The surface this nanobody covers is a patch of strands and neighbouring loops on a DUF6438 domain-containing protein from a Flavobacteriales bacterium. It mixes greasy side chains with hydroxyl groups and positive charges. Every structure and change in binding described here is a computer model's prediction, not an observation.

Target sequence: MKKFLPLMVVVALAAISCKSTKETATANSNSATENVVLAELQMLATINRTACYGQCPMYKATFFDNGEVEYIGRRFVENIGTYKALISSEEVLKIKEKVKEYDYFSLDTLYPTPIADFPSCITEVNLNGVYKKVIDRRSPPDNLKYFEKFLDSMLENRAWEKVSDNTNYYKKTQ

Starting nanobody: DVQLVESGGGLVQPGGSLRLSCAASESISRYDIMAWYRQGPGEQRELVAVIDDDDSTYYADSVKGRFTISRDNAKNMVYLLMSNLRPEDTAVYYCNRDFEPPWGQGTQVTVSS

Modelled complex:
């Protein structure tokens, strides 16, 4: 049985990243300005579908609080490379509502399988300063499955703009 | 670009013990799930052991009770303590993060008299 850790540790990472700027003369509202910028640029959710033994779609999509979406398609998908699109502020709010509706923060962090080459669906959420990552390998609860399908549905019928040929999404920015 | 470098393999007799180490080139996050896989000659890669974010562990049935996974996030290290080794444990052993690439070169374990 996985224990649920207090999410206050994740909040500290976001707050720490706000600290290190040289603001000059007009710094009287620096923390308020930094919070606004971080909220607009902060990752809200990601979905990352990984390799399997066969021909599984491999991609990572990142939804930002400001409505930007980054999609990196690696294999067995229509769009190979790095793409961007926009979603509406209403759609951003809907993602936040679905995190609550599906009770994402109560999930286990891993739904395992003994099968080595089974694909993973990895999701991440930042909401209200709280971070969680869930790795779905096999037999997720229905609420996780529905959340994953919801995030995938948010990628459909978008005006994707290709940014580059880069397919690497294993970067370390967190 | 996380690099995972495995070490500690070698030749041992049946019943012997080895401790494998995995060094990560970047910090292992508290939220990372770490694993050991192995691949024997002509075999598919097999998941051997998993340690999740709360240090809960899972093992393949073939190694349960003989192998112990652990980690030290402050040192960016993951370990596999293997005891009571058998010839069937002969394989290249790989460390892994979050069940996805990249893969290191692995470390060879050979159990033979």
């Amino acid at each position: 049985m996985k224990k649920f850790l207090p999410l206050m540790v994740v909040v500290a990472l976001a707050a720490i990243s706000c600290k290190s700027t040289k603001e000059t003369a007009t710094a009287n509202s620096n923390s308020a300005t930094e919070n606004v910028v971080l909220a607009e640029l902060q990752m809200l959710a990601t979905i990352n579908r990984t390799a399997c033994y066969g021909q599984c779609p491999m991609y990572k999509a990142t939804f930002f609080d400001n409505g930007e979406v980054e999609y990196i398609g690696r294999r067995f998908v229509e769009n190979i490379g790095t793409y961007k699109a926009l979603i509406s502020s209403e759609e951003v709010l809907k993602i936040k509502e679905k995190v609550k509706e599906y009770d994402y923060f109560s999930l286990d962090t891993l739904y395992p399988t003994p099968i080595a080459d089974f694909p993973s669906c990895i999701t991440e959420v930042n909401l209200n300063g709280v971070y969680k990552k869930v790795i779905d390998r096999r037999s997720p609860p229905d609420n996780l499955k529905y959340f994953e399908k919801f995030l995938d549905s948010m990628l459909e019928n978008r005006a994707w703009e290709k940014v580059s040929d880069n397919t690497n999404y294993y970067k370390k920015t967190q | 670009d996380v690099q995972l470098v495995e070490s500690g393999g070698g030749l041992v007799q049946p019943g012997g013990s080895l401790r494998l180490s995995c060094a990560a080139s970047e910090s292992i996050s508290r939220y990372d799930i770490m694993a050991w896989y192995r691949q024997g000659p002509g075999e598919q890669r097999e998941l051997v052991a998993v340690i999740d974010d709360d240090d809960s562990t899972y093992y393949a049935d073939s190694v349960k009770g003989r192998f112990t996974i652990s980690r030290d996030n402050a040192k960016n290290m993951v370990y596999l303590l293997m005891s009571n080794l058998r010839p069937e444990d002969t394989a290249v052993y790989y460390c892994n993060r979050d069940f996805e690439p990249p893969w290191g070169q692995g470390t060879q374990v050979t159990v033979s008299s």

Residues are numbered sequentially along each chain, not by an antibody scheme. Of the binder's three recognition loops, CDR1 uses Tyr31 to meet the target's Tyr131, Asp32 to form a salt bridge with Lys133, and Ile33 to touch Leu110 and Ile135. In CDR2, Asp53 hydrogen-bonds to the target's Thr109. CDR3 reaches the target's Asn48, Leu110, Lys133, Ile135, Arg137 and Tyr170, while the framework residues Tyr37 and Leu47 rest against its Ala116.

Each variant is built on the best design so far and compared with it, beginning with the starting nanobody.

When R30N is applied, the binder's predicted hold on the target weakens. Arg30, in CDR1, has no lasting contact with the target, yet with a shorter, neutral asparagine there the model cannot place the binder reliably. The contacts do not explain the loss, and the mutation is dropped.

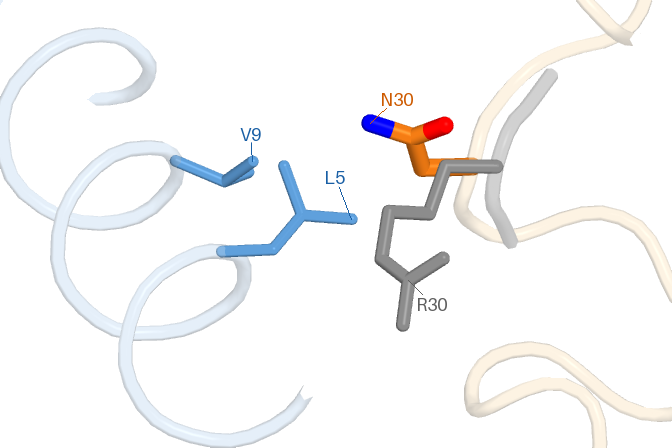
R30N near the target's Leu5 and Val9, with the old side chain in gray, the new one in orange and target residues in blue. Here and below, any dashes link polar atoms that lie close in one sampled model; the discussion ignores those that don't recur across predictions.

The binder is altered by Y58A. Its modelled grip is thereby greatly loosened. Tyr58, in CDR2, only grazes the target's Leu110, but cutting it back to a methyl group leaves the binding arrangement uncertain. The ring may cover the edge of this greasy spot or support its own loop, so a light contact need not be a dispensable one. Tyr58 stays.

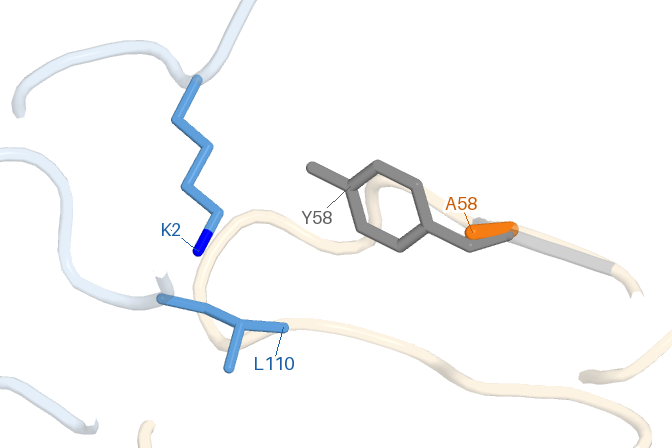
Y58A laid onto the earlier design's pose, with the target's Lys2 and Leu110.

With S27N/Y31F, the binder is predicted to bind far less tightly. Both positions are in CDR1, where Ser27 makes no regular contact and Tyr31 lies against the target's Tyr131. Phenylalanine keeps the ring and loses only the hydroxyl, yet no dependable complex emerges. Either mutation could be responsible, and neither is kept.

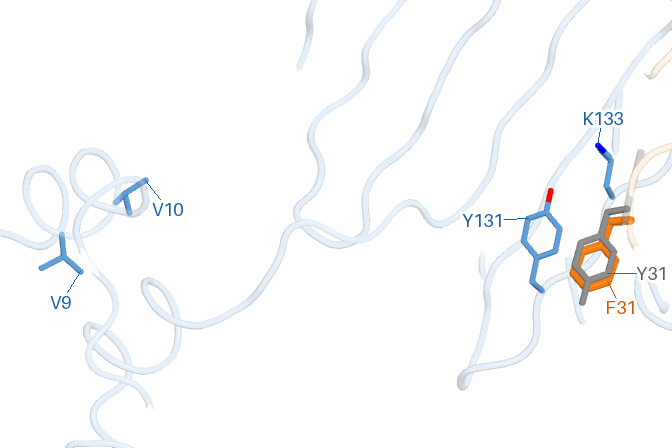
Y31F with the target's Val9, Val10, Tyr131 and Lys133.

Provided V50A/R97S is present, the binder's hold is expected to loosen sharply. Val50 in CDR2 brushes the target's Leu110, while Arg97 in CDR3 has no persistent partner on the target. Both side chains shrink, and the model no longer settles on how the proteins meet. Lost support beneath the loops is one possible cause. The pair is set aside.

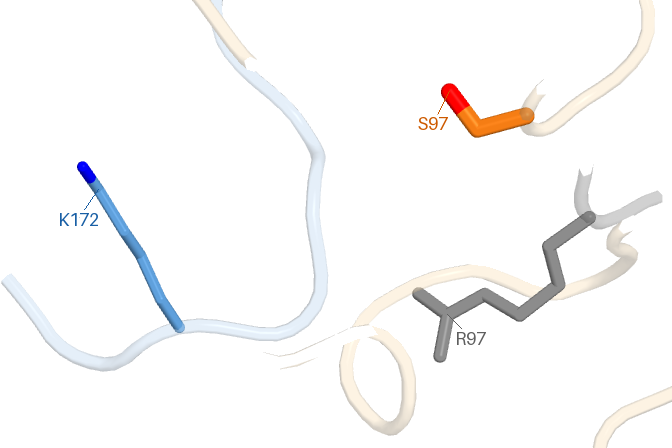
R97S with the target's Lys172.

Computed for S56E/R97Y: much weaker binding to the target. Neither Ser56 in CDR2 nor Arg97 in CDR3 engages the target consistently, and the variant's position is unresolved, so contacts offer no explanation. Both variants that replace Arg97 fare badly, which hints at a structural or electrostatic role, though each carries a second mutation. The starting nanobody remains the best design so far.

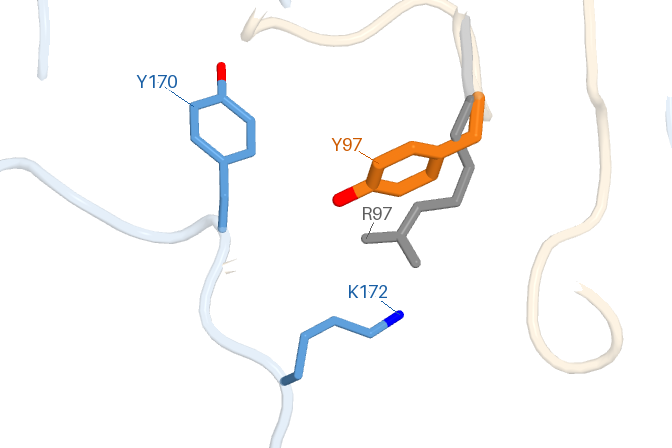
R97Y laid onto the earlier design's pose, with the target's Tyr170 and Lys172.

When E26Q/P101V is applied, modelled binding weakens. Glu26 in CDR1 has no stable contact, whereas Pro101 in CDR3 sits against the target's Tyr170. Proline stiffens a loop and fits well on an aromatic ring, and valine may give up both advantages. The variant has no trustworthy placement and the two effects cannot be separated, so both mutations are discarded.

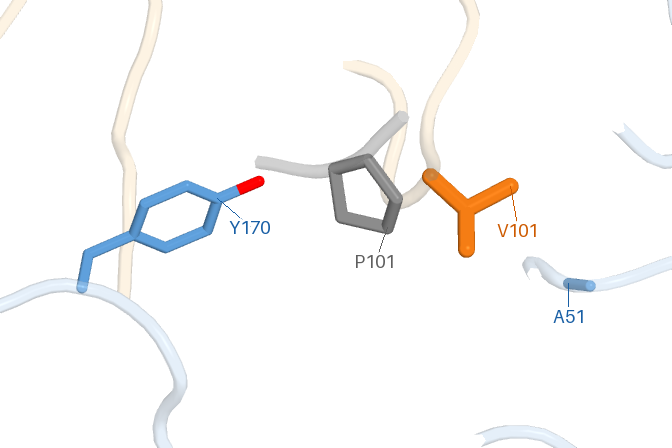
P101V with the target's Ala51 and Tyr170.

The binder is altered by E26T/D98N. Its predicted grip becomes much looser. Asp98 in CDR3 forms a salt bridge with the target's Lys133 and also touches Ile135. Asparagine has nearly the same shape but no charge, so it cannot make that bridge. This is a plausible reason why the complex becomes ill-defined, although a contribution from the CDR1 mutation cannot be excluded. Neither is retained.

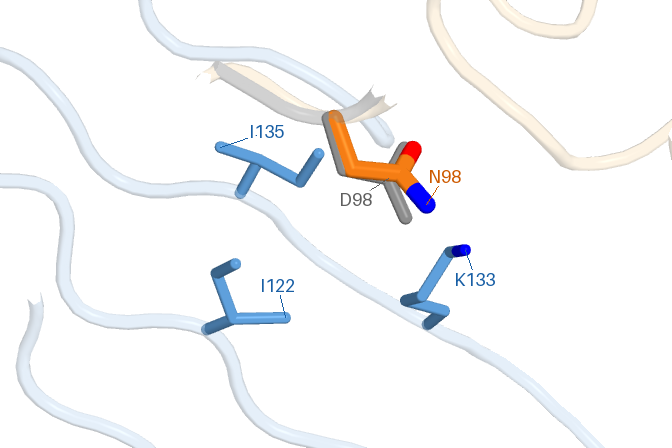
D98N laid onto the earlier design's pose, with the target's Ile122, Lys133 and Ile135.

With I33A/D55G, the binder appears in the model to bind more tightly. In CDR1, Ile33 lies against the target's Leu110 and Ile135, whereas Ala33 only skims Ile135. Position 55 in CDR2 makes no lasting contact as either aspartate or glycine. The gains appear elsewhere: the binder's Asp52 now meets Leu110, and its Glu100 meets the target's Thr50.

A smaller residue at 33 may let its neighbours move in, and glycine may let CDR2 turn more easily, but neither mutation can take the credit alone. Both are carried forward in the new best design so far.

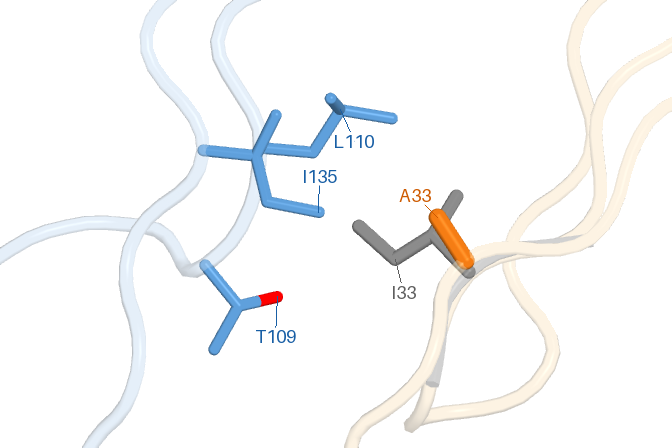
I33A with the target's Thr109, Leu110 and Ile135.

Provided D53S is present, the binder's hold is predicted to tighten greatly. Asp53 in CDR2 both hydrogen-bonds to the target's Thr109 and presses against it. Ser53 keeps just the hydrogen bond, and the binder shifts on the target. A small, neutral hydroxyl probably satisfies the threonine without the cost of drawing a charged group out of water, allowing a better overall fit. D53S joins I33A/D55G in the best design so far.

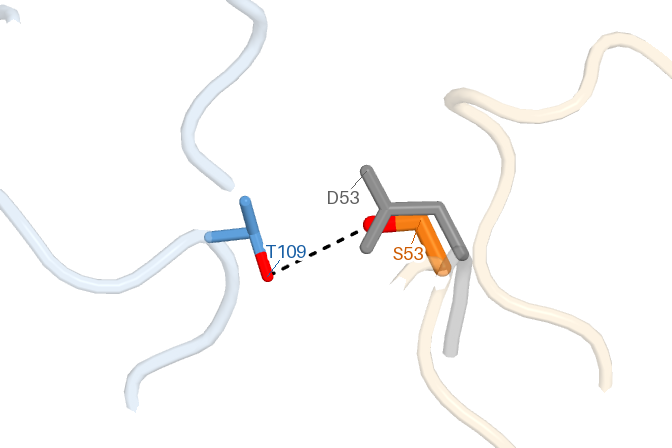
D53S with the target's Thr109.

Computed for Y31M: weaker binding to the target. Methionine at this CDR1 position still reaches the target's Tyr131, as tyrosine does, so the mere presence of a contact does not account for the difference. A flexible chain may match Tyr131 less well than a flat, rigid ring bearing a hydroxyl. Tyr31 is kept.

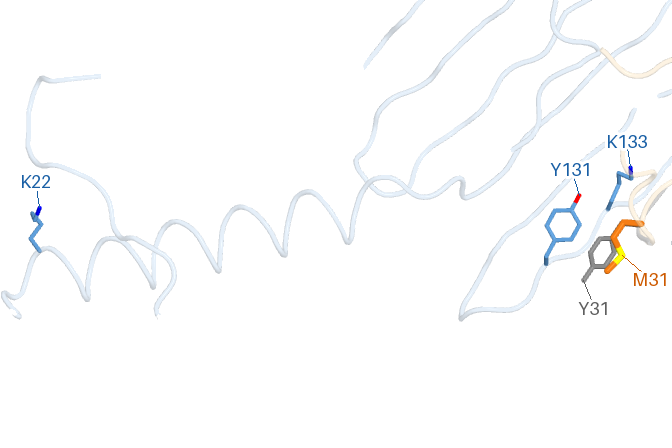
Y31M with the target's Lys22, Tyr131 and Lys133.

When D52N is applied, binding is expected to weaken severely. In the best design so far, Asp52 of CDR2 hydrogen-bonds to the target's Thr109 and lies against Leu110. Asn52 does both too, but its surroundings change. The binder's Tyr58 leaves the target's Leu110 and Pro112 for Pro114, and the binder's Leu47 loses its own contact with Pro114. The carboxylate may therefore help hold this part of the interface in register in a way an amide cannot. Asp52 stays.

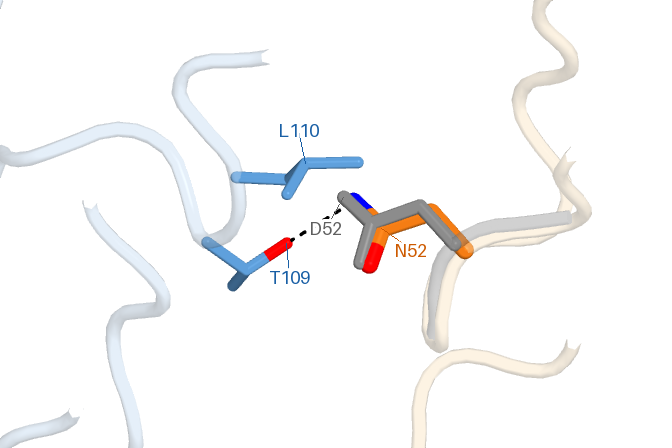
D52N with the target's Thr109 and Leu110.

The binder is altered by F99G. Its computed grip is thereby drastically loosened. Phe99 in CDR3 spans the target's Leu110, Ile135 and Arg137, a setting that suits an aromatic ring, with two greasy side chains and a long arginine to lean on. Glycine removes the ring and makes the backbone more flexible, which probably explains why the model finds no convincing complex. The mutation is rejected.

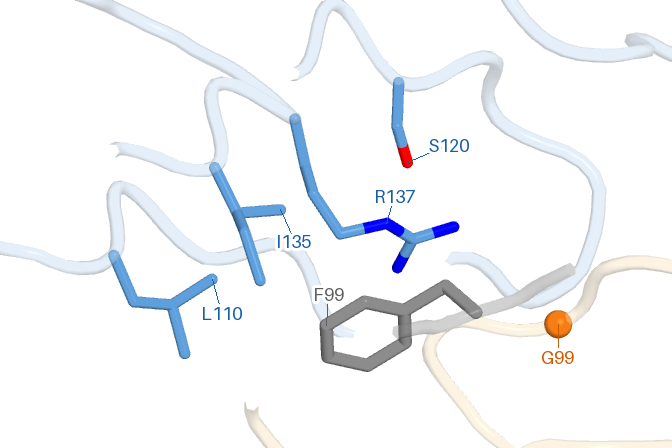
F99G laid onto the earlier design's pose, with the target's Leu110, Ser120, Ile135 and Arg137.

With F99W/E100D, predicted binding is far weaker. These CDR3 mutations preserve chemical character but change size. Tryptophan may be too bulky for the space Phe99 fills. Aspartate, one carbon shorter, may not reach as far as Glu100, which hydrogen-bonds to the target's Asn48 and Tyr170 and touches Thr50. The variant's placement is too uncertain to test either idea, and the original residues remain.

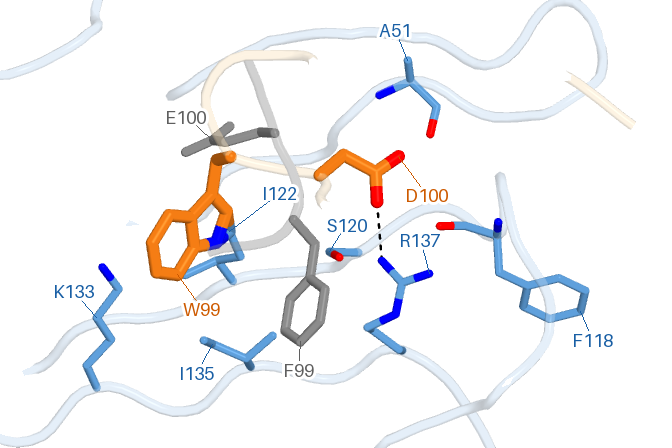
F99W/E100D amid target residues including Ala51, Phe118, Ile122, Ile135 and Arg137.

Provided Y31R/S53G is present, the modelled hold loosens a great deal. In CDR1, a positively charged chain replaces the ring that meets the target's Tyr131, not far from its likewise positive Lys133. In CDR2, glycine removes the hydroxyl that can bond to the target's Thr109. Either change could explain why no clear binding arrangement is found, and neither goes forward.

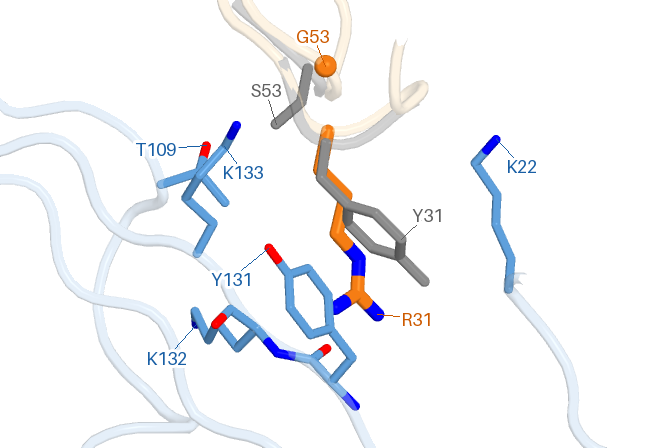
Y31R/S53G laid onto the earlier design's pose, with target residues including Thr109, Tyr131 and Lys133.

Computed for D52V: weaker binding to the target. Valine cannot make the side-chain hydrogen bond to the target's Thr109, and it trades Leu110 for Ile135 as the binder moves. The binder's Arg30 and Tyr31 now meet the target's Tyr170, and its Asp32 meets Ile122. In exchange, the binder's Tyr31 leaves Tyr131, its Leu47 leaves Ala116, and its Asp98 loses the salt bridge to Lys133. The new contacts seem to compensate only in part, so the mutation is dropped.

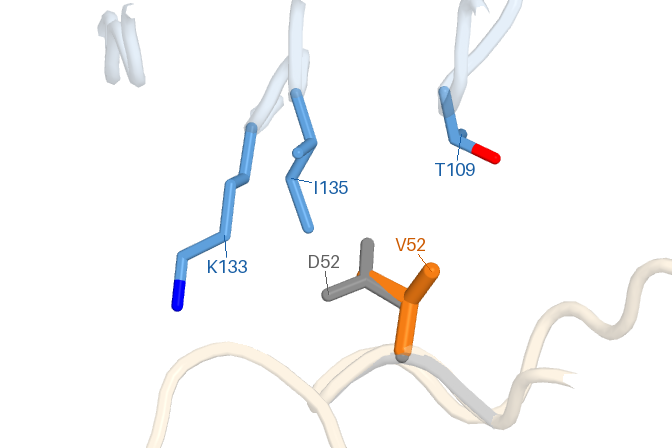
D52V with the old binder laid onto the new pose, showing the target's Thr109, Lys133 and Ile135.

When A33F is applied, predicted binding falls steeply. Ala33 in CDR1 only just reaches the target's Ile135, so a larger greasy residue might seem a natural fit. With phenylalanine, however, the model cannot seat the binder with any certainty. The ring probably crowds space its neighbours now use, consistent with the earlier gain when isoleucine gave way to alanine alongside D55G. Ala33 is retained.

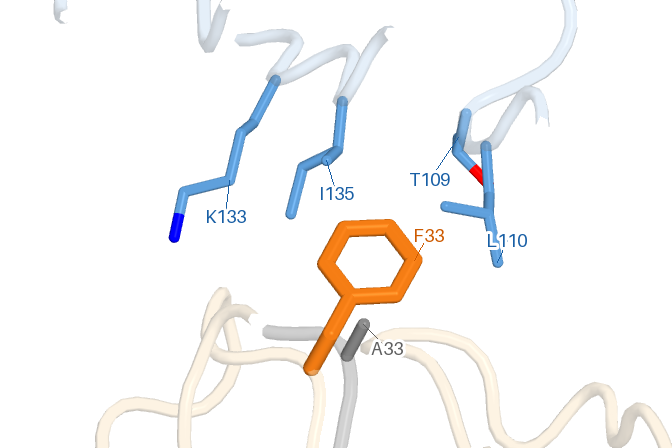
A33F with the target's Thr109, Leu110, Lys133 and Ile135.

The binder is altered by D52F. Its grip is expected to be far looser. Phenylalanine offers no side-chain hydrogen bond to the target's Thr109 and adds bulk beside Leu110, and the complex is left poorly defined. An amide, a branched chain and a ring all fall short at this CDR2 position, which suggests that it needs aspartate's compact, charged group. Asp52 again stays.

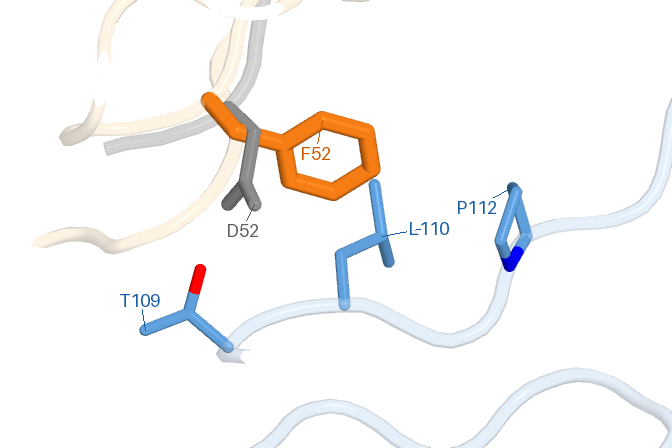
D52F laid onto the earlier design's pose, with the target's Thr109, Leu110 and Pro112.

With S53D/D98K, the binder appears in the model to bind much less tightly. S53D undoes the favorable CDR2 mutation beside the target's Thr109. D98K, in CDR3, replaces a salt-bridge partner of the target's Lys133 with a like charge that should repel it. No reliable complex is obtained. Both mutations probably contribute, in unknown shares, and neither is kept.

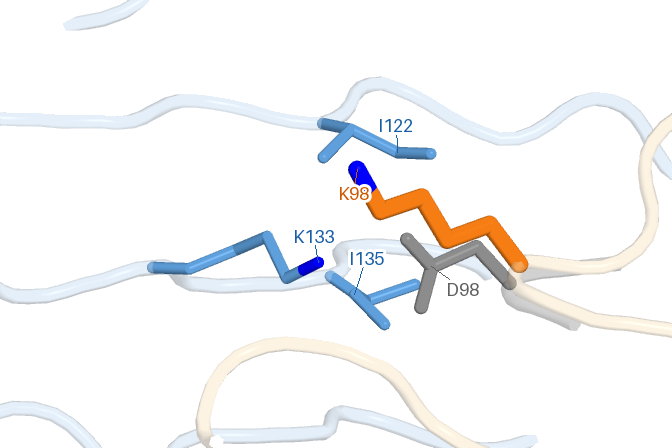
D98K laid onto the earlier design's pose, with the target's Ile122, Lys133 and Ile135.

The best design overall carries I33A/D53S/D55G. It is predicted to bind far better than the starting nanobody, and its interface is modelled with confidence.

Final nanobody: DVQLVESGGGLVQPGGSLRLSCAASESISRYDAMAWYRQGPGEQRELVAVIDSDGSTYYADSVKGRFTISRDNAKNMVYLLMSNLRPEDTAVYYCNRDFEPPWGQGTQVTVSS

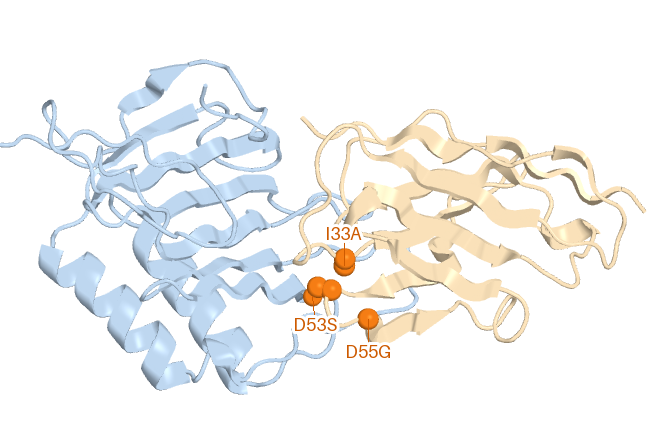
The whole final complex, with the target in pale blue, the binder in pale orange and the side chains changed by I33A/D53S/D55G as orange spheres.

Against this target, the predictions favor a binder that covers the greasy patch at Leu110 and Ile135 with Phe99 and meets the surrounding polar groups precisely. In CDR2, that means a charged Asp52 and a small, neutral Ser53, both hydrogen-bonded to the target's Thr109, with Tyr58 lying over its Leu110 and Pro112. In CDR1, it means Tyr31 against the target's Tyr131 and a small side chain at 33, where alanine is favored together with Gly55 in CDR2.

The modelled interface also has two acids, the binder's Asp32 and Asp98, paired with the target's Lys133, and a longer acid, Glu100, reaching its Asn48 and Tyr170. The binder's Pro102 now rests on Tyr170, while framework Tyr37 and Leu47 cover the target's Ala116, with Leu47 also on Pro114. Of these, Asp98 and Glu100 are changed only in double mutants and the rest are never varied, so their individual importance is less certain.

The predictions argue against bulk at binder position 33, a negative charge at 53, asparagine, valine or phenylalanine at 52, and loss of the rings at 31, 58 or 99. More tentatively, they disfavor removing or reversing the charge at 98. Even residues with no lasting target contact, such as Arg30 and possibly Arg97, are not free to change.